Shaping a nanobody against a Paenibacillus glutamate 5-kinase

The target is a putative glutamate 5-kinase from an unclassified Paenibacillus, possibly just one domain of it. Every structure and binding effect described here is a computed prediction, with nothing measured.

Target sequence: MKKQWVSFHSQPQGSITVDEGAETALLTGGKSLLPAGIRGSEGDYHPGDVVEVRNLHQETIGRGVVNYAAWQVQAAAGLSSDEVRQRLDVSRIEVIHRDEWVPM

Starting nanobody: QVQLVESGGGSVQAGGSLRLSCAASGVTSSLAQMGWFRQAPGKQREFVAAISLSRGYTYYADSVKGRFTITRDNAKNTMYLQMDSLKPEDTAVYYCNALPKIWTIGTPDYWGQGTQVTVSS

Computed backbone of the complex, before any changes:
Amino acid sequence: MKKQWVSFHSQPQGSITVDEGAETALLTGGKSLLPAGIRGSEGDYHPGDVVEVRNLHQETIGRGVVNYAAWQVQAAAGLSSDEVRQRLDVSRIEVIHRDEWVPM
Amino acid sequence: QVQLVESGGGSVQAGGSLRLSCAASGVTSSLAQMGWFRQAPGKQREFVAAISLSRGYTYYADSVKGRFTITRDNAKNTMYLQMDSLKPEDTAVYYCNALPKIWTIGTPDYWGQGTQVTVSS
């Protein structure tokens, strides 16, 4: 299962910091990480890499496979889905899809 | 702190080529990725190309794939954009951009002052 693979077999290539709404959506809501909830980032990552996800207190809340490169995350952070589609040529709006996210 | 200086812009006829350069100085070890954006008059700034500094992955806008090539000379902290088969639609101010490894929302990334590229038919 991709979730188990993400947890045990990958070394994170960076991290993404999310706000409280995104933290709740990821931990309790079974939802994907969207750009609107992103507040910061660390690392030089590429689509398909595993990153850590951290809350505003810098606590790791899980890991996931990103659909964005680091520059795309920076450009998209805090924007609504409509704004991202207008400004970026991304194939997927979810920065991390719920099926490729593992809470920790 | 990082400074970016572009060069290589100019005028060329359609079908021609230009090579843009972006020299980075300062704390360049703090950078994750570098890239190029462009802005034509009356349009929003749009992505052109980017390169991962640690892993060498390259990214291109669909409108330039197969015509533009981004590369980097690590020893010189310089990024290049080779632009071949230029079209009048490529006319714009081209900006060098650098993304820091660590950022938070509201912290600016790094931009050059821009270099004009003009492609006449």

Residues are numbered sequentially along each chain, without an antibody numbering scheme. The starting design sits across the target's Gly43 to Pro47 loop and a helix carrying Trp71 and Gln74. CDR1 and CDR2 gather around target Asp44 and His46, while CDR3 runs along target Arg39 to Gly43, making backbone hydrogen bonds. Each mutant is built on, and compared with, the best design so far, called the template.

Mutant 1. Binder Ser52 goes to Ala, Leu53 to Val, Ser54 to Asp and Ile105 to Leu. The first three hydrogen-bond to target Asp44, while Ile105 rests against target Arg39 and Ala77. The mutant scores far below the template, and no reliable binding pose emerges. Putting an acid beside Asp44 may hurt, but any of the mutations could be responsible.

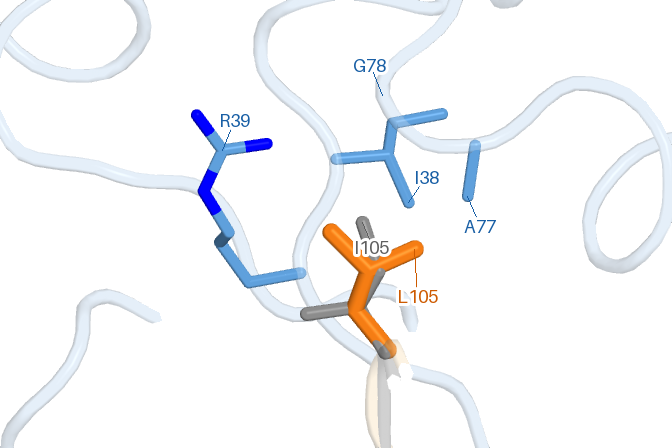
Ile105 to Leu near target Arg39 and Ala77, with the old side chain gray, the new one orange and target residues blue. Throughout, dashed lines are the polar contacts of just the one model drawn; a bond that most other predictions lack is treated as absent in the text.

Mutant 2. The mutations are Gln33 to Phe and Tyr57 to Gly. Gln33 hydrogen-bonds to target Asp44 and the Trp71 backbone, and Tyr57 leans on target His46. This pair lands far below the template, with its placement uncertain. Glycine removes a side chain from His46 and may loosen CDR2, though its effect cannot be separated from the phenylalanine's.

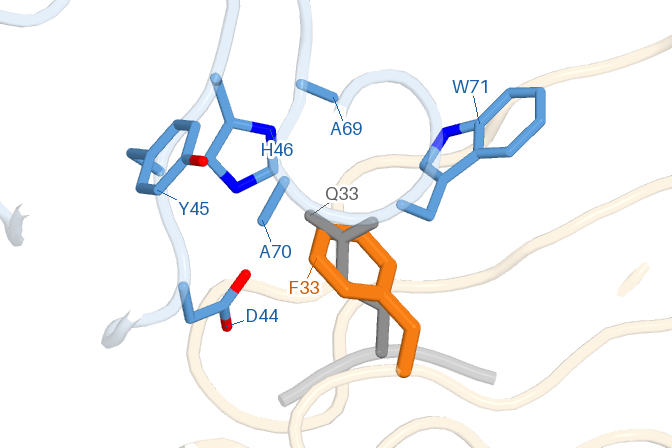
Gln33 to Phe beside target Asp44, His46 and Trp71.

Mutant 3. Ser54, which hydrogen-bonds to target Asp44 through both backbone and side chain, changes to Arg. The result is a score far below the template's. There is no dependable pose to explain why. Opposite charges look like a natural match, but in this setting arginine does not make up for the serine.

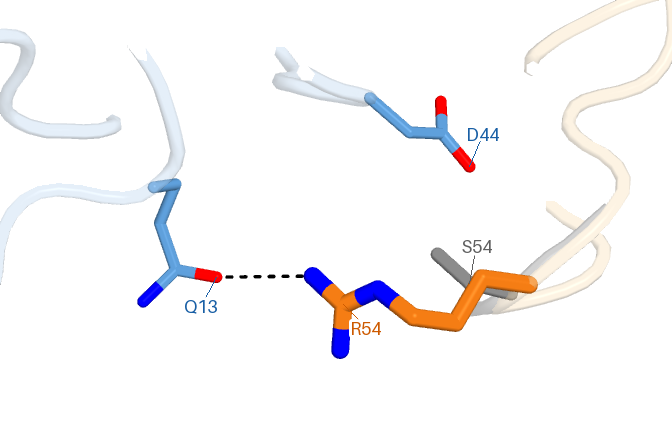
Ser54 to Arg near target Gln13 and Asp44.

Mutant 4. Ile105 becomes Asn. The isoleucine lies against target Arg39 and Ala77, its backbone bonded to that of Arg39. This mutant scores far below the template and cannot be placed with confidence. Asparagine keeps the same backbone groups, so the loss probably reflects the shape and nonpolar surface of isoleucine.

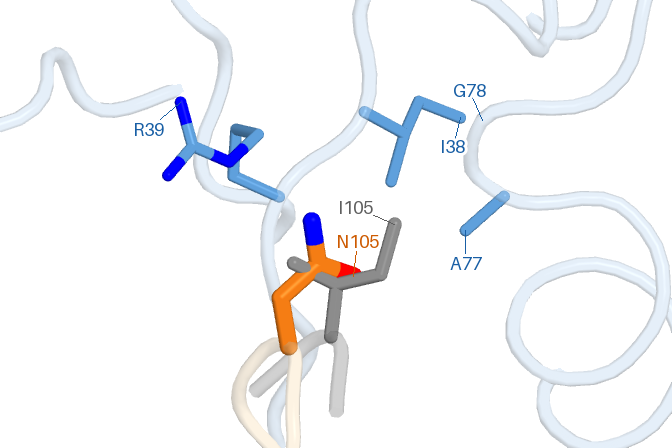
Ile105 to Asn beside target Ile38, Arg39 and Ala77.

Mutant 5. Tyr59 changes to Glu. The tyrosine hydrogen-bonds to target His46 and also contacts Ala69 and Trp71. The score falls below the template's, and the pose is unresolved. A flexible, charged side chain is probably a poor substitute for a broad ring on this largely aromatic patch.

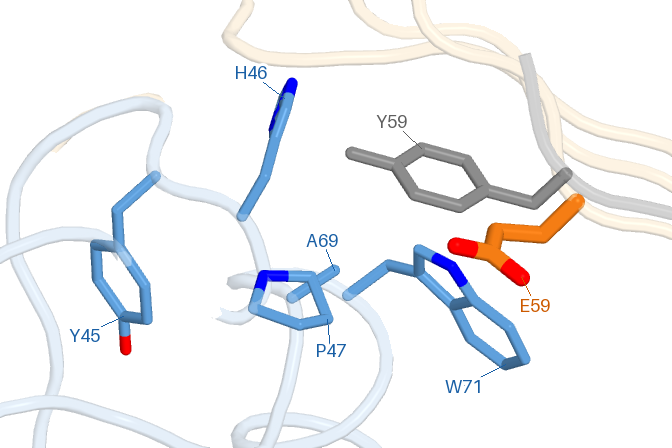
Tyr59 to Glu near target His46, Ala69 and Trp71.

Mutant 6. Leu53 goes to Trp and Tyr57 to Ile. Leu53 reaches target Asp44 through its backbone, and Tyr57 contacts target His46. Together they score below the template. No trustworthy pose results, so the cause is unclear, although a bulky tryptophan could disturb the CDR2 turn.

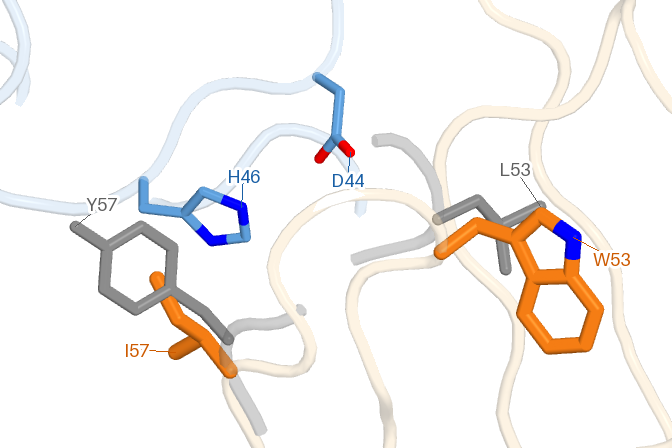
Leu53 to Trp and Tyr57 to Ile, with target Asp44 and His46.

Mutant 7. This one combines Arg55 to Lys, Tyr57 to Arg, Ile102 to Tyr and Trp103 to Tyr. Arg55 forms a salt bridge with target Asp49, Tyr57 meets His46, Ile102 meets Glu42, and Trp103 fits between the target's Gly40 and Ser41 and its helix. The combination scores far below the template, without a settled pose. Tyrosine may underfill the tryptophan's site, but that is only one candidate.

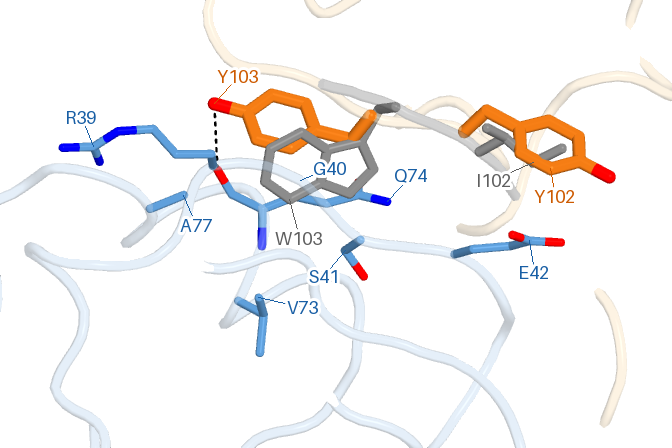
Trp103 to Tyr and Ile102 to Tyr among target Ser41, Glu42, Val73 and Gln74.

Mutant 8. Gln33 goes to Phe, alongside Ile102 to Thr, Pro108 to Ala and Asp109 to Pro in CDR3. Gln33 bonds to target Asp44 and Trp71, Ile102 touches Glu42, Pro108 has no consistent partner, and Asp109 only grazes Gln74. The mutant scores above the template and replaces it. Phe33 nestles among target Asp44, His46, Ala70 and Trp71. The Ala108 backbone hydrogen-bonds to target Gln74, and Pro109 rests against that residue too. Thr102 makes little contact, and Leu53 loses its bond to Asp44. Aromatic packing and a closer hold on the helix are both plausible contributors. Phe33 evidently can be accommodated, which casts suspicion on Gly57 in mutant 2.

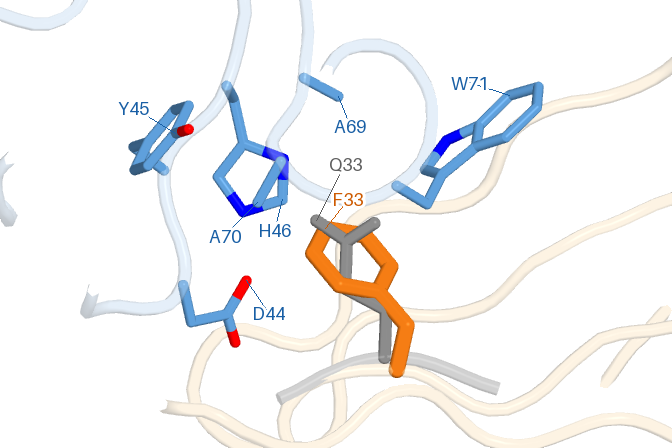
Gln33 to Phe among target Asp44, His46, Ala70 and Trp71.

Mutant 9. Ser52 becomes Asn and Leu99 becomes Tyr. The serine bonds to target Asp44, and the leucine sits against target Ala70, Trp71 and Gln74. The score drops far below the template's. Asn52 bonds to the Asp44 backbone, and Tyr99 keeps Trp71 and Gln74 but misses Ala70. Binder Phe33 and Tyr59 no longer pack against His46, and the backbone bond to Gln74 passes from Ala108 to Thr107. The larger side chains may be nudging the binder out of position.

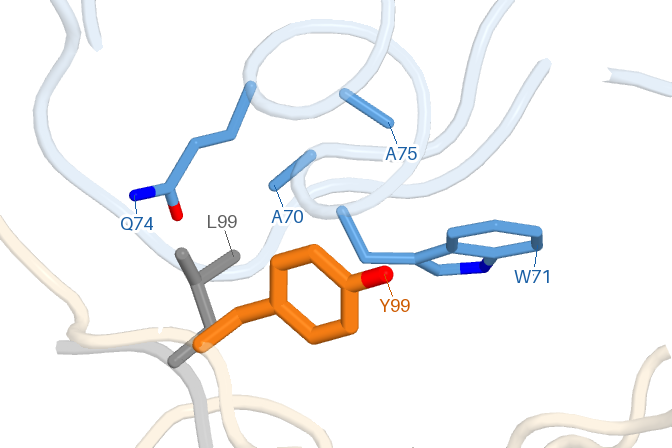
Leu99 to Tyr beside target Ala70, Trp71 and Gln74.

Mutant 10. Phe33 changes to Leu and Tyr59 to Ile. Both rings contact target His46 and Trp71, and Tyr59 also hydrogen-bonds to His46. This mutant scores far below the template, and its binding mode is uncertain. Hydrophobicity alone seems insufficient here, with flat rings probably fitting better at one or both positions.

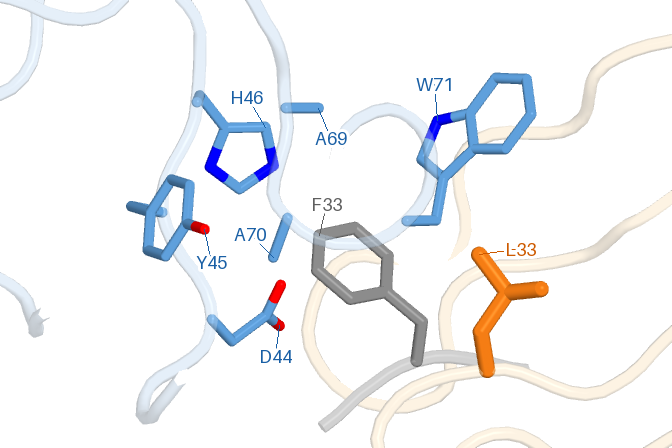
Phe33 to Leu near target His46, Ala70 and Trp71.

Mutant 11. Phe33 goes to Tyr and Tyr57 to His, both at positions that lie against target His46. The pair scores about level with the template, which stays. Tyr33 keeps the phenylalanine's contacts and adds hydrogen bonds to His46 and the target Tyr45 backbone. Binder His57 and Arg55 also bond to His46, while Tyr59 stops packing against it. The new bonds may merely offset lost packing and the cost of burying polar groups.

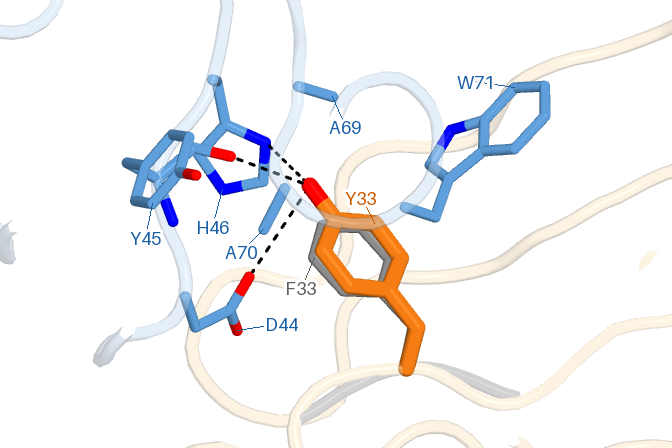
Phe33 to Tyr beside target Tyr45, His46 and Trp71.

Mutant 12. Thr104, which only brushes target Arg39 and Gly40, becomes Ile. The mutant comes in below the template. Isoleucine makes similarly slight contact, while the bond from binder Ala108 to target Gln74 disappears. The effect may therefore be indirect, through the shape of CDR3.

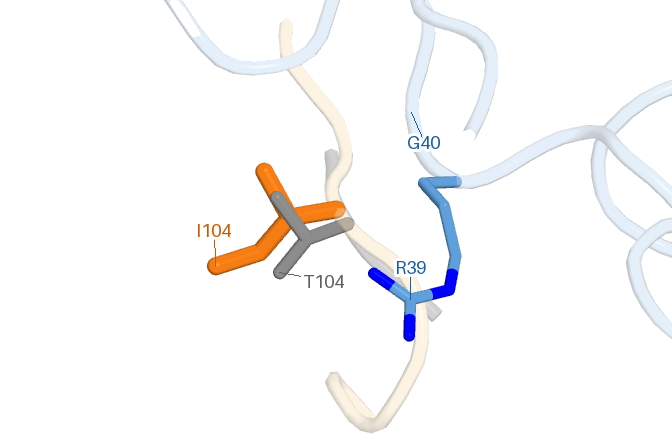
Thr104 to Ile near target Arg39 and Gly40.

Mutant 13. Ser54 goes to Arg and Tyr57 to Ile, replacing a hydrogen-bond partner of target Asp44 and a ring against His46. The pair scores above the template and is carried forward. Arg54 forms a salt bridge with Asp44 and a hydrogen bond to target Gln13. Ile57 keeps the His46 contact, while Ser52 trades Asp44 for His46. Both mutations appeared in earlier mutants that scored below their template, so context seems to matter. The mutations from mutant 8, or the smaller residue at 57, may let the arginine settle.

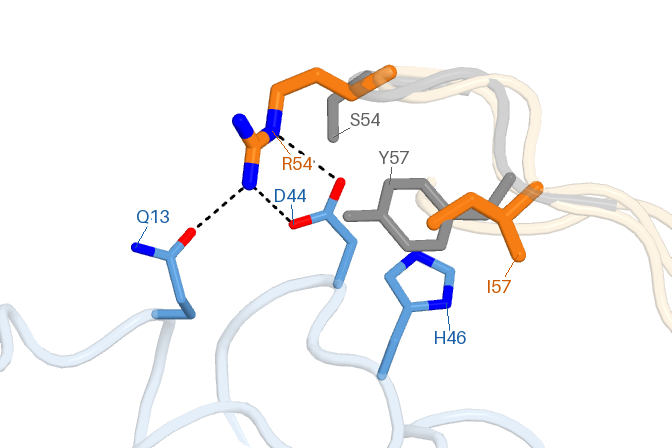
Ser54 to Arg and Tyr57 to Ile, with target Gln13, Asp44 and His46.

Mutant 14. Phe33 changes to Lys and Ser52 to His. The phenylalanine sits among target Asp44, His46, Ala70 and Trp71, and the serine bonds to His46. The result falls far below the template, with no convincing pose. Lysine may bring charge into a site suited to a neutral residue, and histidine may crowd position 52.

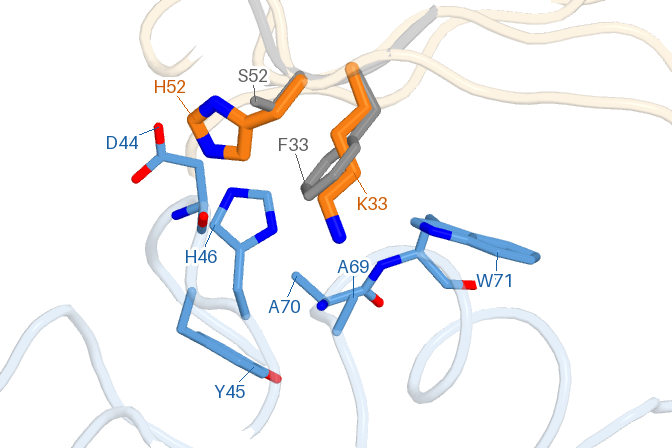
Phe33 to Lys and Ser52 to His, laid onto the template's pose near target Asp44, His46 and Trp71.

Mutant 15. The mutations are Ala50 to Asp, Ser52 to Gly, Ile57 to Pro and Leu99 to His. Ala50 and Leu99 touch target Trp71, Leu99 also meets Gln74, and Ser52 and Ile57 contact His46. This set scores far below the template. Asp50 bonds to His46 but sits close to the like-charged Asp44. Gly52 and Pro57 contribute little contact, and Phe33 loses His46. His99 stays against Trp71 and bonds to Gln74. Charge repulsion and a reshaped CDR2 probably outweigh the new hydrogen bonds.

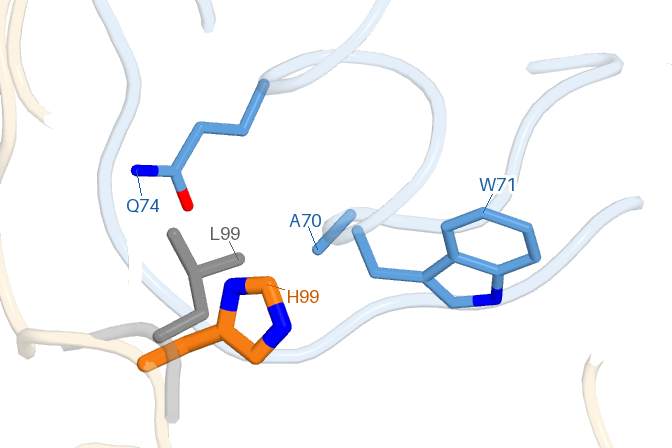
Leu99 to His beside target Ala70, Trp71 and Gln74.

Mutant 16. Leu99, resting against target Trp71 and Gln74, becomes Val. It scores above the template and takes its place. Valine keeps both contacts, and binder Ala108 now also packs against Gln74, although the Ser52 bond to His46 and the Arg54 bond to Gln13 are lost. The shorter side chain may let CDR3 sit closer to the helix, consistent with the poor showing of mutants carrying Tyr or His here.

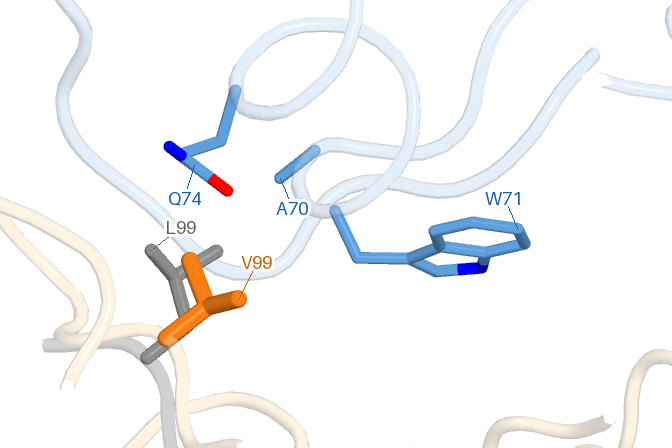
Leu99 to Val beside target Ala70, Trp71 and Gln74.

Mutant 16 is the best design overall, scoring far above the start with a confidently predicted interface. It carries Phe33, Arg54, Ile57, Val99, Thr102, Ala108 and Pro109.

Final nanobody: QVQLVESGGGSVQAGGSLRLSCAASGVTSSLAFMGWFRQAPGKQREFVAAISLRRGITYYADSVKGRFTITRDNAKNTMYLQMDSLKPEDTAVYYCNAVPKTWTIGTAPYWGQGTQVTVSS

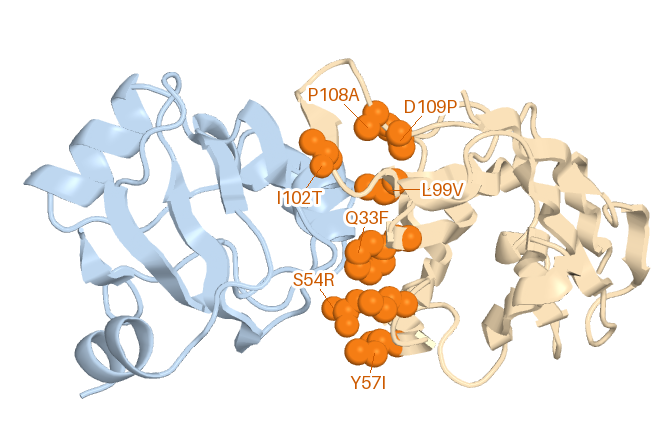
The final complex, with the target pale blue, the binder pale orange and the side chains that differ from the start as orange spheres.

The predictions favor a binder that covers target His46 and Trp71 with aromatic rings, Phe or Tyr at 33 and Tyr at 59, supported by Ile57 and a compact, nonpolar Val99. Target Asp44 and Asp49 pair with binder Arg54 and Arg55, though Arg54 is favored only alongside other mutations. In CDR3, the best design keeps Trp103 between the target's strand and helix, Ile105 against Arg39 and Ala77, and the backbone bonds along that strand, with Ala108 and Pro109 meeting Gln74.

The predictions disfavor Asn at 105, Glu at 59 and Ile at 104. More tentatively, since these come from combined mutations, they argue against acids near target Asp44, larger side chains at 52 or 99, and Gly or Pro at 57. Against this target, a close fit appears to count for more than extra hydrogen bonds.